Nanobody mutants against a phosphopantetheine attachment domain protein

The target is a phosphopantetheine attachment domain protein from Coriobacteriales.

Target sequence: MDEIKEQVRDMLQEILPDVDIDNTDDLVGSGAIDSMTSIMLVSAIEDEFEVRVSPLEMTPDNFASVDSIAALIERLLDE

Starting nanobody (both chains are numbered sequentially): EVQLVESGGGLVQAGGSLRLFCAASGFTVSDYDIAWLRQAPGKRREWVALINDGGRTFYADSVKDRFTISRDNAKNTVSLQMNSLKPEDTAIYFCARIEGIEPDLWGQGTQVTVSS

A model of the two together, with the target as the first chain:
């Protein structure tokens, strides 16, 4: 879990260099993540963890934070 | 009524080309982010390409340099030009309207079959 969170944070900082990830409470609701950057993040996740992220997983709750994104990844790895 | 309708699918030999169309009714495509997705038999639906409301585009690595997404505002359509097709591109192709990060409107899909 902690390693996954570190990797997610690194991906987010690369994709969103102008966003303070640690001080943004809701990445989707704040507009920090939009459709383009969410797909870039999904592509990075699929490559790094060798999982498939269905478009149905693209919800504000799943992508709101490093913690929620890491939880999604862990769930997909257990499938 | 708000809907998306895909067309242009068919059977094509490997190395061939197809152009898919996504026709929108009840809304203006240039006001939204529009994506193409695909679902191969036994696999989850995956992202193929996206065009945002500003005209920026994104492509999955597996289709980059082979596929081109474009928008025709006069016809209220989004299209996907698919070149150098491979058997691995065989899938049902869907277009979707994106609100925020979520697909909120889907077409019924169009079948693309690439034979070797």
């Amino acid at each position: 879990m902690d390693e996954i969170k570190e990797q997610v944070r690194d991906m987010l900082q690369e994709i969103l260099p102008d966003v303070d990830i640690d001080n943004t409470d809701d990445l989707v609701g704040s507009g920090a993540i939009d459709s383009m950057t969410s797909i870039m993040l999904v592509s990075a996740i699929e490559d790094e963890f060798e999982v498939r992220v269905s478009p149905l997983e693209m919800t504000p709750d799943n992508f709101a934070s490093v913690d929620s994104i890491a939880a999604l990844i862990e769930r997909l790895l257990d499938e | 009524e708000v809907q998306l309708v895909e067309s242009g699918g068919g059977l094509v030999q490997a190395g061939g080309s197809l152009r898919l169309f996504c026709a929108a009714s009840g809304f203006t495509v240039s006001d939204y982010d529009i994506a193409w997705l695909r679902q191969a038999p036994g696999k989850r639906r995956e992202w193929v390409a996206l065009i945002n409301d500003g005209g920026r585009t994104f492509y999955a690595d597996s289709v980059k340099d082979r596929f081109t997404i474009s928008r025709d505002n006069a016809k209220n359509t989004v299209s996907l030009q698919m070149n150098s097709l491979k058997p691995e591109d065989t899938a049902i192709y869907f277009c979707a309207r994106i609100e925020g990060i979520e697909p909120d409107l889907w077409g019924q899909g169009t079948q693309v079959t690439v034979s070797s």

All structures and outcomes here are computed predictions, scored where the two proteins meet, and none is measured.

The first mutant, Asp33His/Ile101Glu, is expected to be a much weaker binder than the starting design. It cannot be placed reliably on the target. Originally, binder Asp33 in CDR1 hydrogen-bonds to target Ser35, while Ile101 in CDR3 nestles among target Val28, Ile33, Asp34, Ser38, Met58, Thr59 and Phe63. A charge in that largely hydrophobic pocket is probably costly, but either change could be responsible. The starting design remains the incumbent, the best so far.

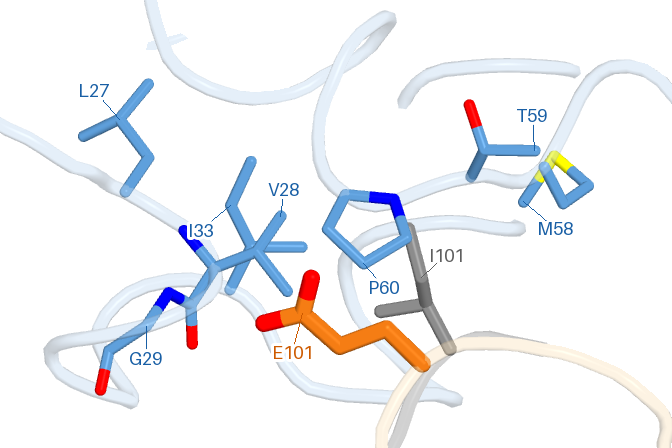
Ile101Glu laid onto the earlier pose near target Val28, Ile33 and Met58, with the old side chain gray, the new one orange and target residues blue. Here and below, any dashes link polar atoms that lie close in one sampled model; the text counts only contacts that most of the models share.

Phe58Met, in CDR2, scores about level with the incumbent. The binder's phenylalanine lies against target Met36, Ile39 and Met40, and methionine keeps Met36 and Met40. Binder Arg56 gains contact with Met36, while Ile101 loses target Thr59. One hydrophobic side chain seems to stand in for another, and the change is not kept.

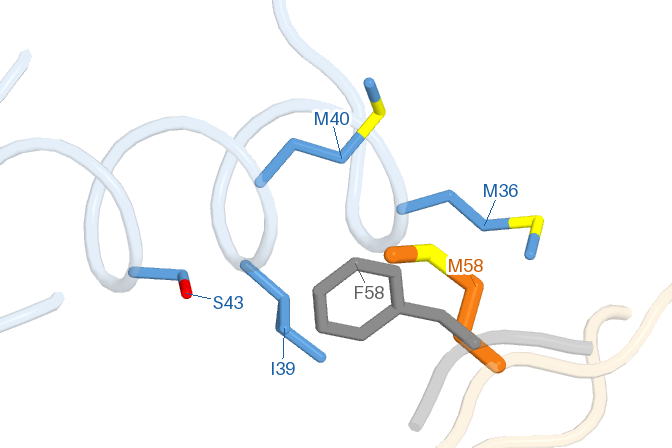
Phe58Met beside target Met36, Ile39 and Met40.

With Phe58Leu/Gly100Asp, the score again hardly moves. Leucine holds target Met36 and Ile39 but not Met40, and binder Arg56 again reaches Met36. In CDR3, Gly100 only grazes target Asp34 and Ser35, and aspartate grazes just Ser35. Neither change is carried forward.

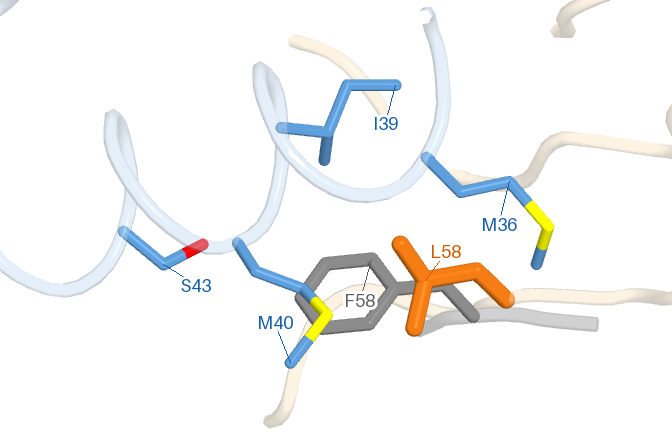
Phe58Leu beside target Met36, Ile39 and Met40.

Ile101Gln is far inferior by the score. The prediction yields no dependable binding arrangement to compare with isoleucine's fit against target Val28, Met58 and Phe63. Glutamine is uncharged, so charge is not needed to upset this position; its polar amide plausibly finds too few partners in the pocket.

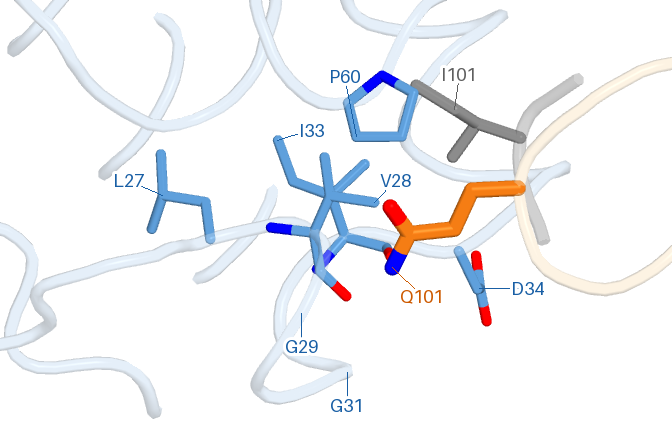
Ile101Gln laid onto the earlier pose near target Val28, Ile33 and Asp34.

For Ile101Leu/Glu102Met, the expectation is a much weaker binder. Its position on the target is uncertain. In the incumbent, Ile101 fills the pocket and its neighbor Glu102 rests against target Thr59 and Pro60. Both replacements are hydrophobic, so that property alone is evidently not enough, though this mutant cannot separate their effects.

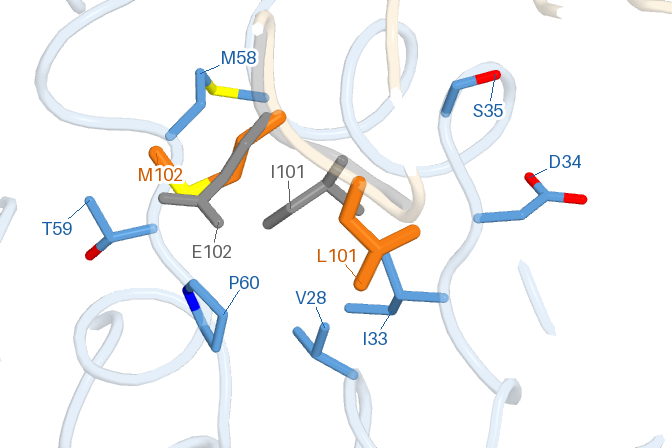
Ile101Leu/Glu102Met laid onto the earlier pose near target Val28, Met58, Thr59 and Pro60.

Pro103Tyr, in CDR3, is expected to be a stronger binder. Proline only brushes target Pro55 and Met58, whereas tyrosine settles against both. A broad aromatic ring is well suited to covering a proline ring and a methionine side chain, and the added nonpolar contact likely explains the gain. This mutant becomes the incumbent.

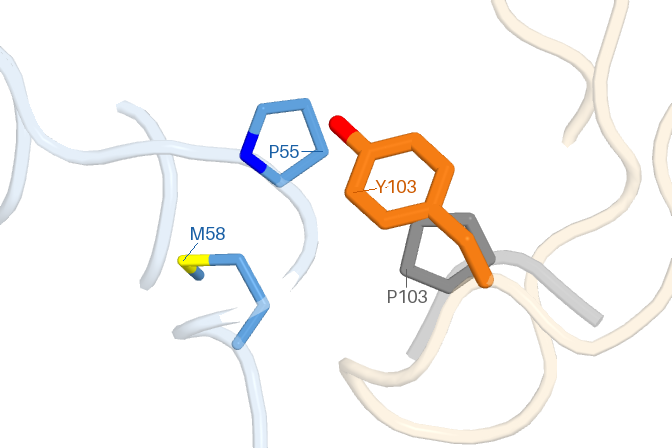
Pro103Tyr beside target Pro55 and Met58.

Gly100Pro/Glu102Thr is superior by the score. At binder position 102, glutamate's contacts with target Thr59 and Pro60 give way to a hydrogen bond from threonine to the backbone of target Met58. Pro100 stays at the margin, adding a light touch on target Val28 to glycine's on Asp34 and Ser35, and binder Leu50 gains contact with Ser35. Proline may stiffen the loop, and threonine removes a negative charge facing an acidic target, but neither can be credited alone. Both join Tyr103 in the new incumbent.

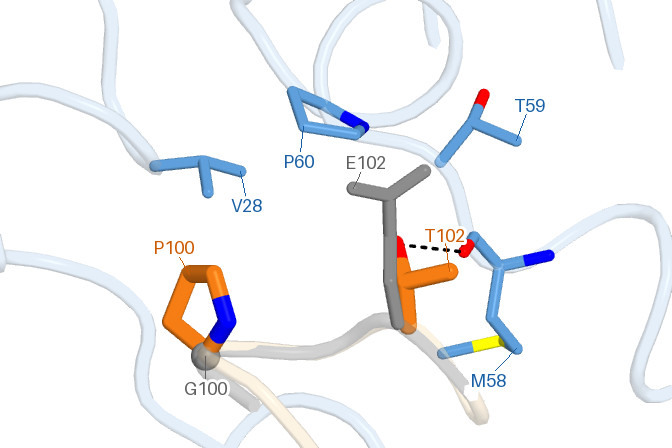
Gly100Pro/Glu102Thr near target Val28, Met58, Thr59 and Pro60.

Tyr103His is expected to be a much weaker binder. The model no longer settles on a trustworthy complex. Histidine is aromatic too, but its smaller, more polar ring is probably a poor substitute for tyrosine over target Pro55 and Met58. Tyrosine stays.

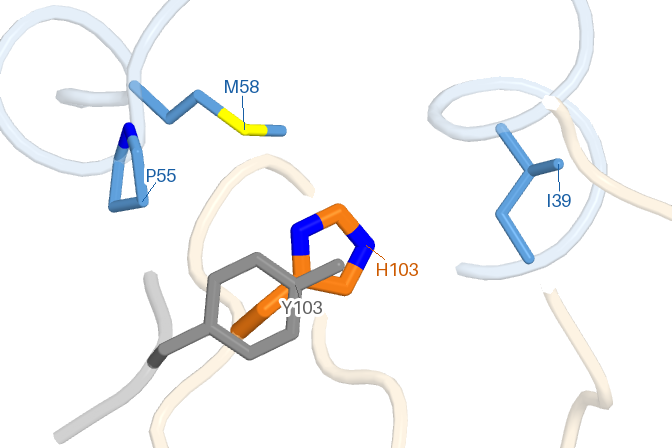
Tyr103His near target Ile39, Pro55 and Met58.

On its own, Ile101Leu is far inferior to the incumbent by the score. Again the binder cannot be docked with confidence. Leucine matches isoleucine in size and hydrophobicity but branches one carbon farther from the backbone. This suggests that the pocket around target Val28, Met58 and Phe63 selects for shape as well as chemistry.

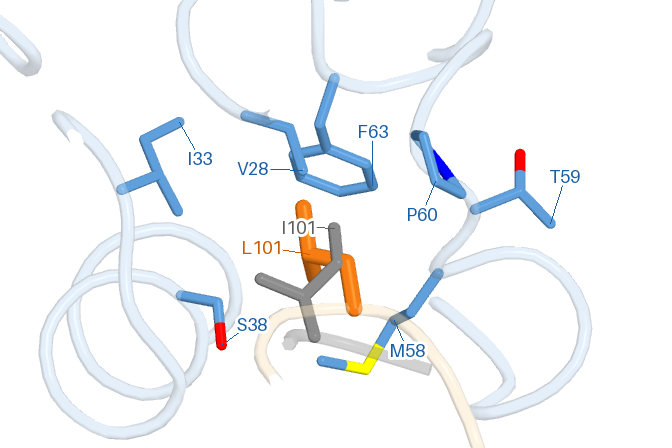
Ile101Leu near target Val28, Ile33, Met58 and Phe63.

The mutant Ile101Leu/Thr102Trp is also expected to be a much weaker binder. This time contacts can be read, and they are rearranged. Of isoleucine's partners, leucine keeps only target Val28 and Ser38, with a backbone hydrogen bond to the latter. Tryptophan gives up threonine's hydrogen bond and spreads over target Ile39, Val42, Pro55 and Met58. Binder Tyr103 trades target Pro55 for Ile39, and binder Leu50 loses Ser35 and Met36. In the framework, Trp47 reaches target Met36 and Arg44 forms a salt bridge with target Glu46. The new contacts apparently cannot make up for a poorly filled pocket and the other losses, and the incumbent stands.

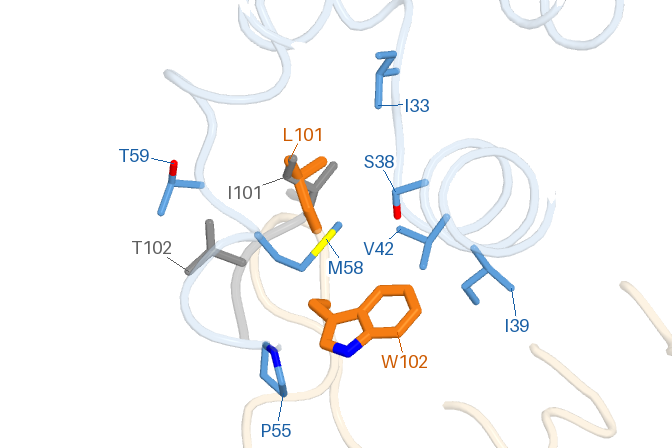
Ile101Leu/Thr102Trp among target Ser38, Ile39, Val42, Pro55 and Met58.

Tried on the current incumbent, Phe58Met is superior by the score. In this background the binder's phenylalanine contacts only target Met36, whereas methionine reaches Met36, Ile39 and Met40, and binder Arg56 also gains Met36. The same change was neutral in the starting design, where phenylalanine already covered all three. The CDR3 changes may have shifted the fit so that a flexible side chain follows this helix better than a rigid ring. The mutant takes over as incumbent.

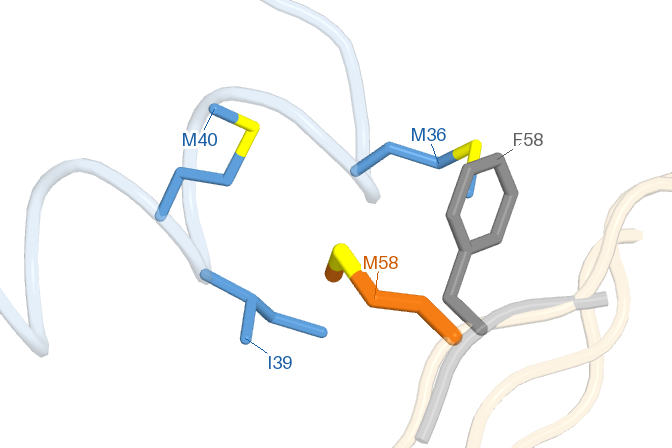
Phe58Met beside target Met36, Ile39 and Met40.

Leu50Met, in CDR2, leaves the score essentially unchanged. Leucine sits against target Ser35, Met36 and Ile39, and methionine keeps the two hydrophobic partners while losing Ser35. The nonpolar contacts appear to be the ones that matter here. Leucine is retained.

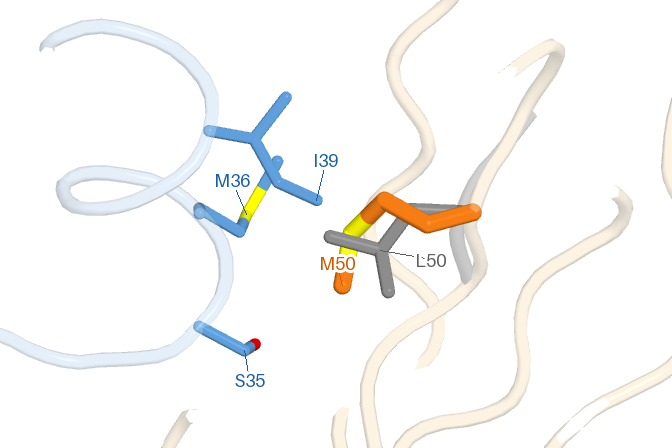
Leu50Met beside target Ser35, Met36 and Ile39.

Leu50Lys is expected to be a much weaker binder. Lysine keeps leucine's partners and even adds a hydrogen bond to target Ser35. Elsewhere, binder Asn52 gains target Met36, but binder Met58 loses Met40 and binder Ile98 loses Ser35. The likely cost is burying a charged amine beside target Met36 and Ile39, which a hydrogen bond does not repay.

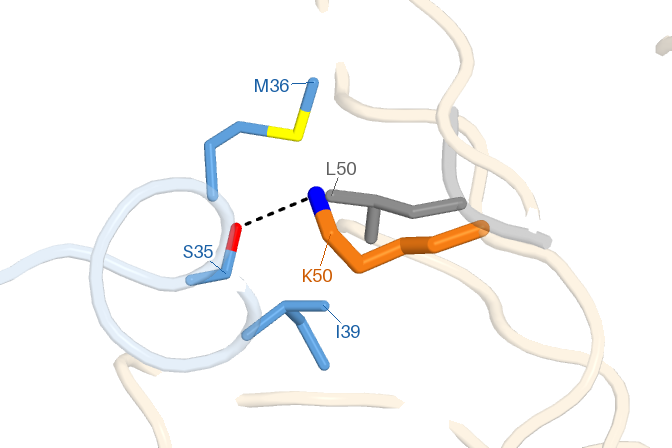
Leu50Lys beside target Ser35, Met36 and Ile39.

By the score, Arg56Ser/Ile98Asn is far inferior. Serine in CDR2 still contacts target Met36, as arginine does, but asparagine in CDR3 only skims target Ser35, where isoleucine sits snugly. Binder Leu50 also loses Ser35, and Tyr103 loses target Met58. The pair seems to loosen the interface beyond the changed sites, and the blame cannot be divided between them.

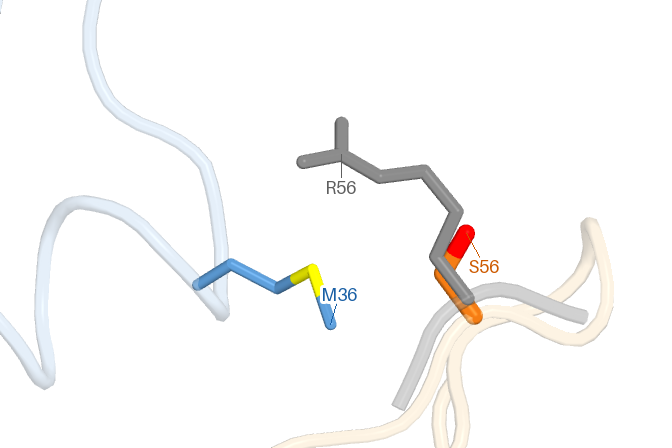
Arg56Ser beside target Met36.

A much weaker binder is expected from Tyr103Ile. Where tyrosine covers target Pro55 and Met58, isoleucine makes only glancing contact with Pro55. The binder's framework Trp106 loses Pro55 as well, although Asn52 gains target Met36. Taken with proline and histidine, this suggests that the position needs the reach and broad face of a large ring.

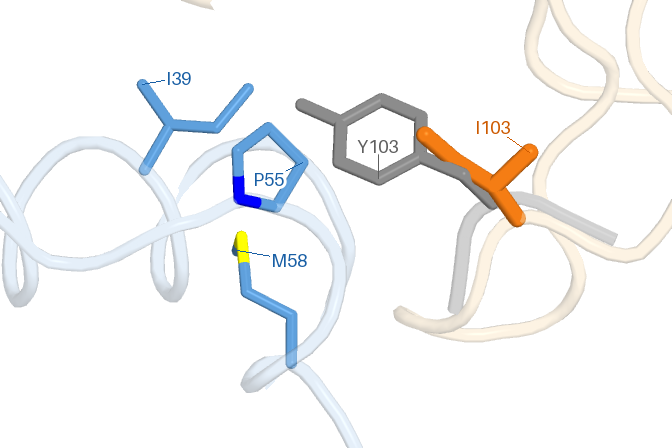
Tyr103Ile near target Ile39, Pro55 and Met58.

Thr57Met, in CDR2, ties roughly with the incumbent by the score. Both side chains make only marginal contact with target Met36, so the extra hydrophobic length seems to have little to work with. The change is not kept.

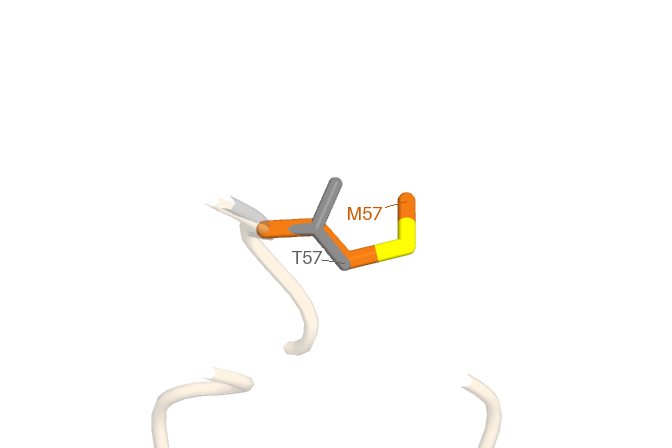
Thr57Met, with no target residue close enough to be drawn.

The best design overall carries Phe58Met/Gly100Pro/Glu102Thr/Pro103Tyr. It is expected to be a much stronger binder than the starting nanobody, and its interface is predicted with confidence.

Final sequence: EVQLVESGGGLVQAGGSLRLFCAASGFTVSDYDIAWLRQAPGKRREWVALINDGGRTMYADSVKDRFTISRDNAKNTVSLQMNSLKPEDTAIYFCARIEPITYDLWGQGTQVTVSS

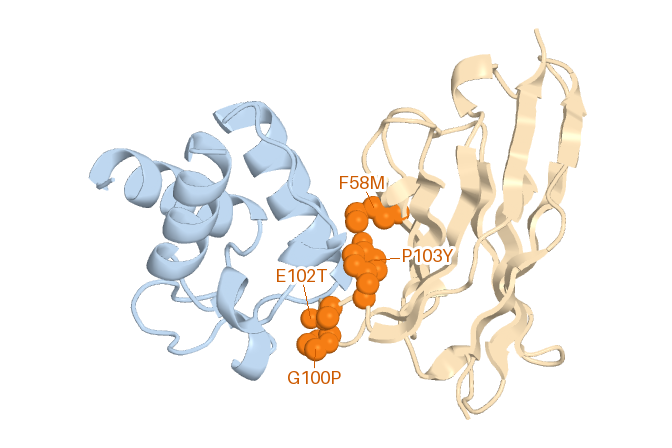
The whole final complex, with the target pale blue, the binder pale orange and side chains that differ from the start as orange spheres.

The predictions favor a binder that covers three largely nonpolar areas of this target. The pocket at target Val28, Ser38, Met58, Thr59 and Phe63 prefers isoleucine at binder position 101, over even leucine. The patch at target Pro55 and Met58 prefers tyrosine at 103, with framework Leu37 and Trp106 also meeting Pro55. The helix face at target Met36, Ile39 and Met40 takes leucine or methionine at binder position 50 and, with the final CDR3, methionine at 58, supported by Trp47 and Arg56.

Around these areas, the favored design has hydrogen bonds from binder Asp33 to target Ser35, from Arg44 to the backbone of target Arg52, and from Thr102 to the backbone of target Met58. Thr102 is supported only as a pair with Pro100. The predictions argue against polar or differently branched side chains at binder position 101, smaller ones at 103, lysine at 50, and replacing Arg56 and Ile98 together with small polar residues. An added hydrogen bond or bulky side chain is not favored when it comes at the expense of the close nonpolar fit.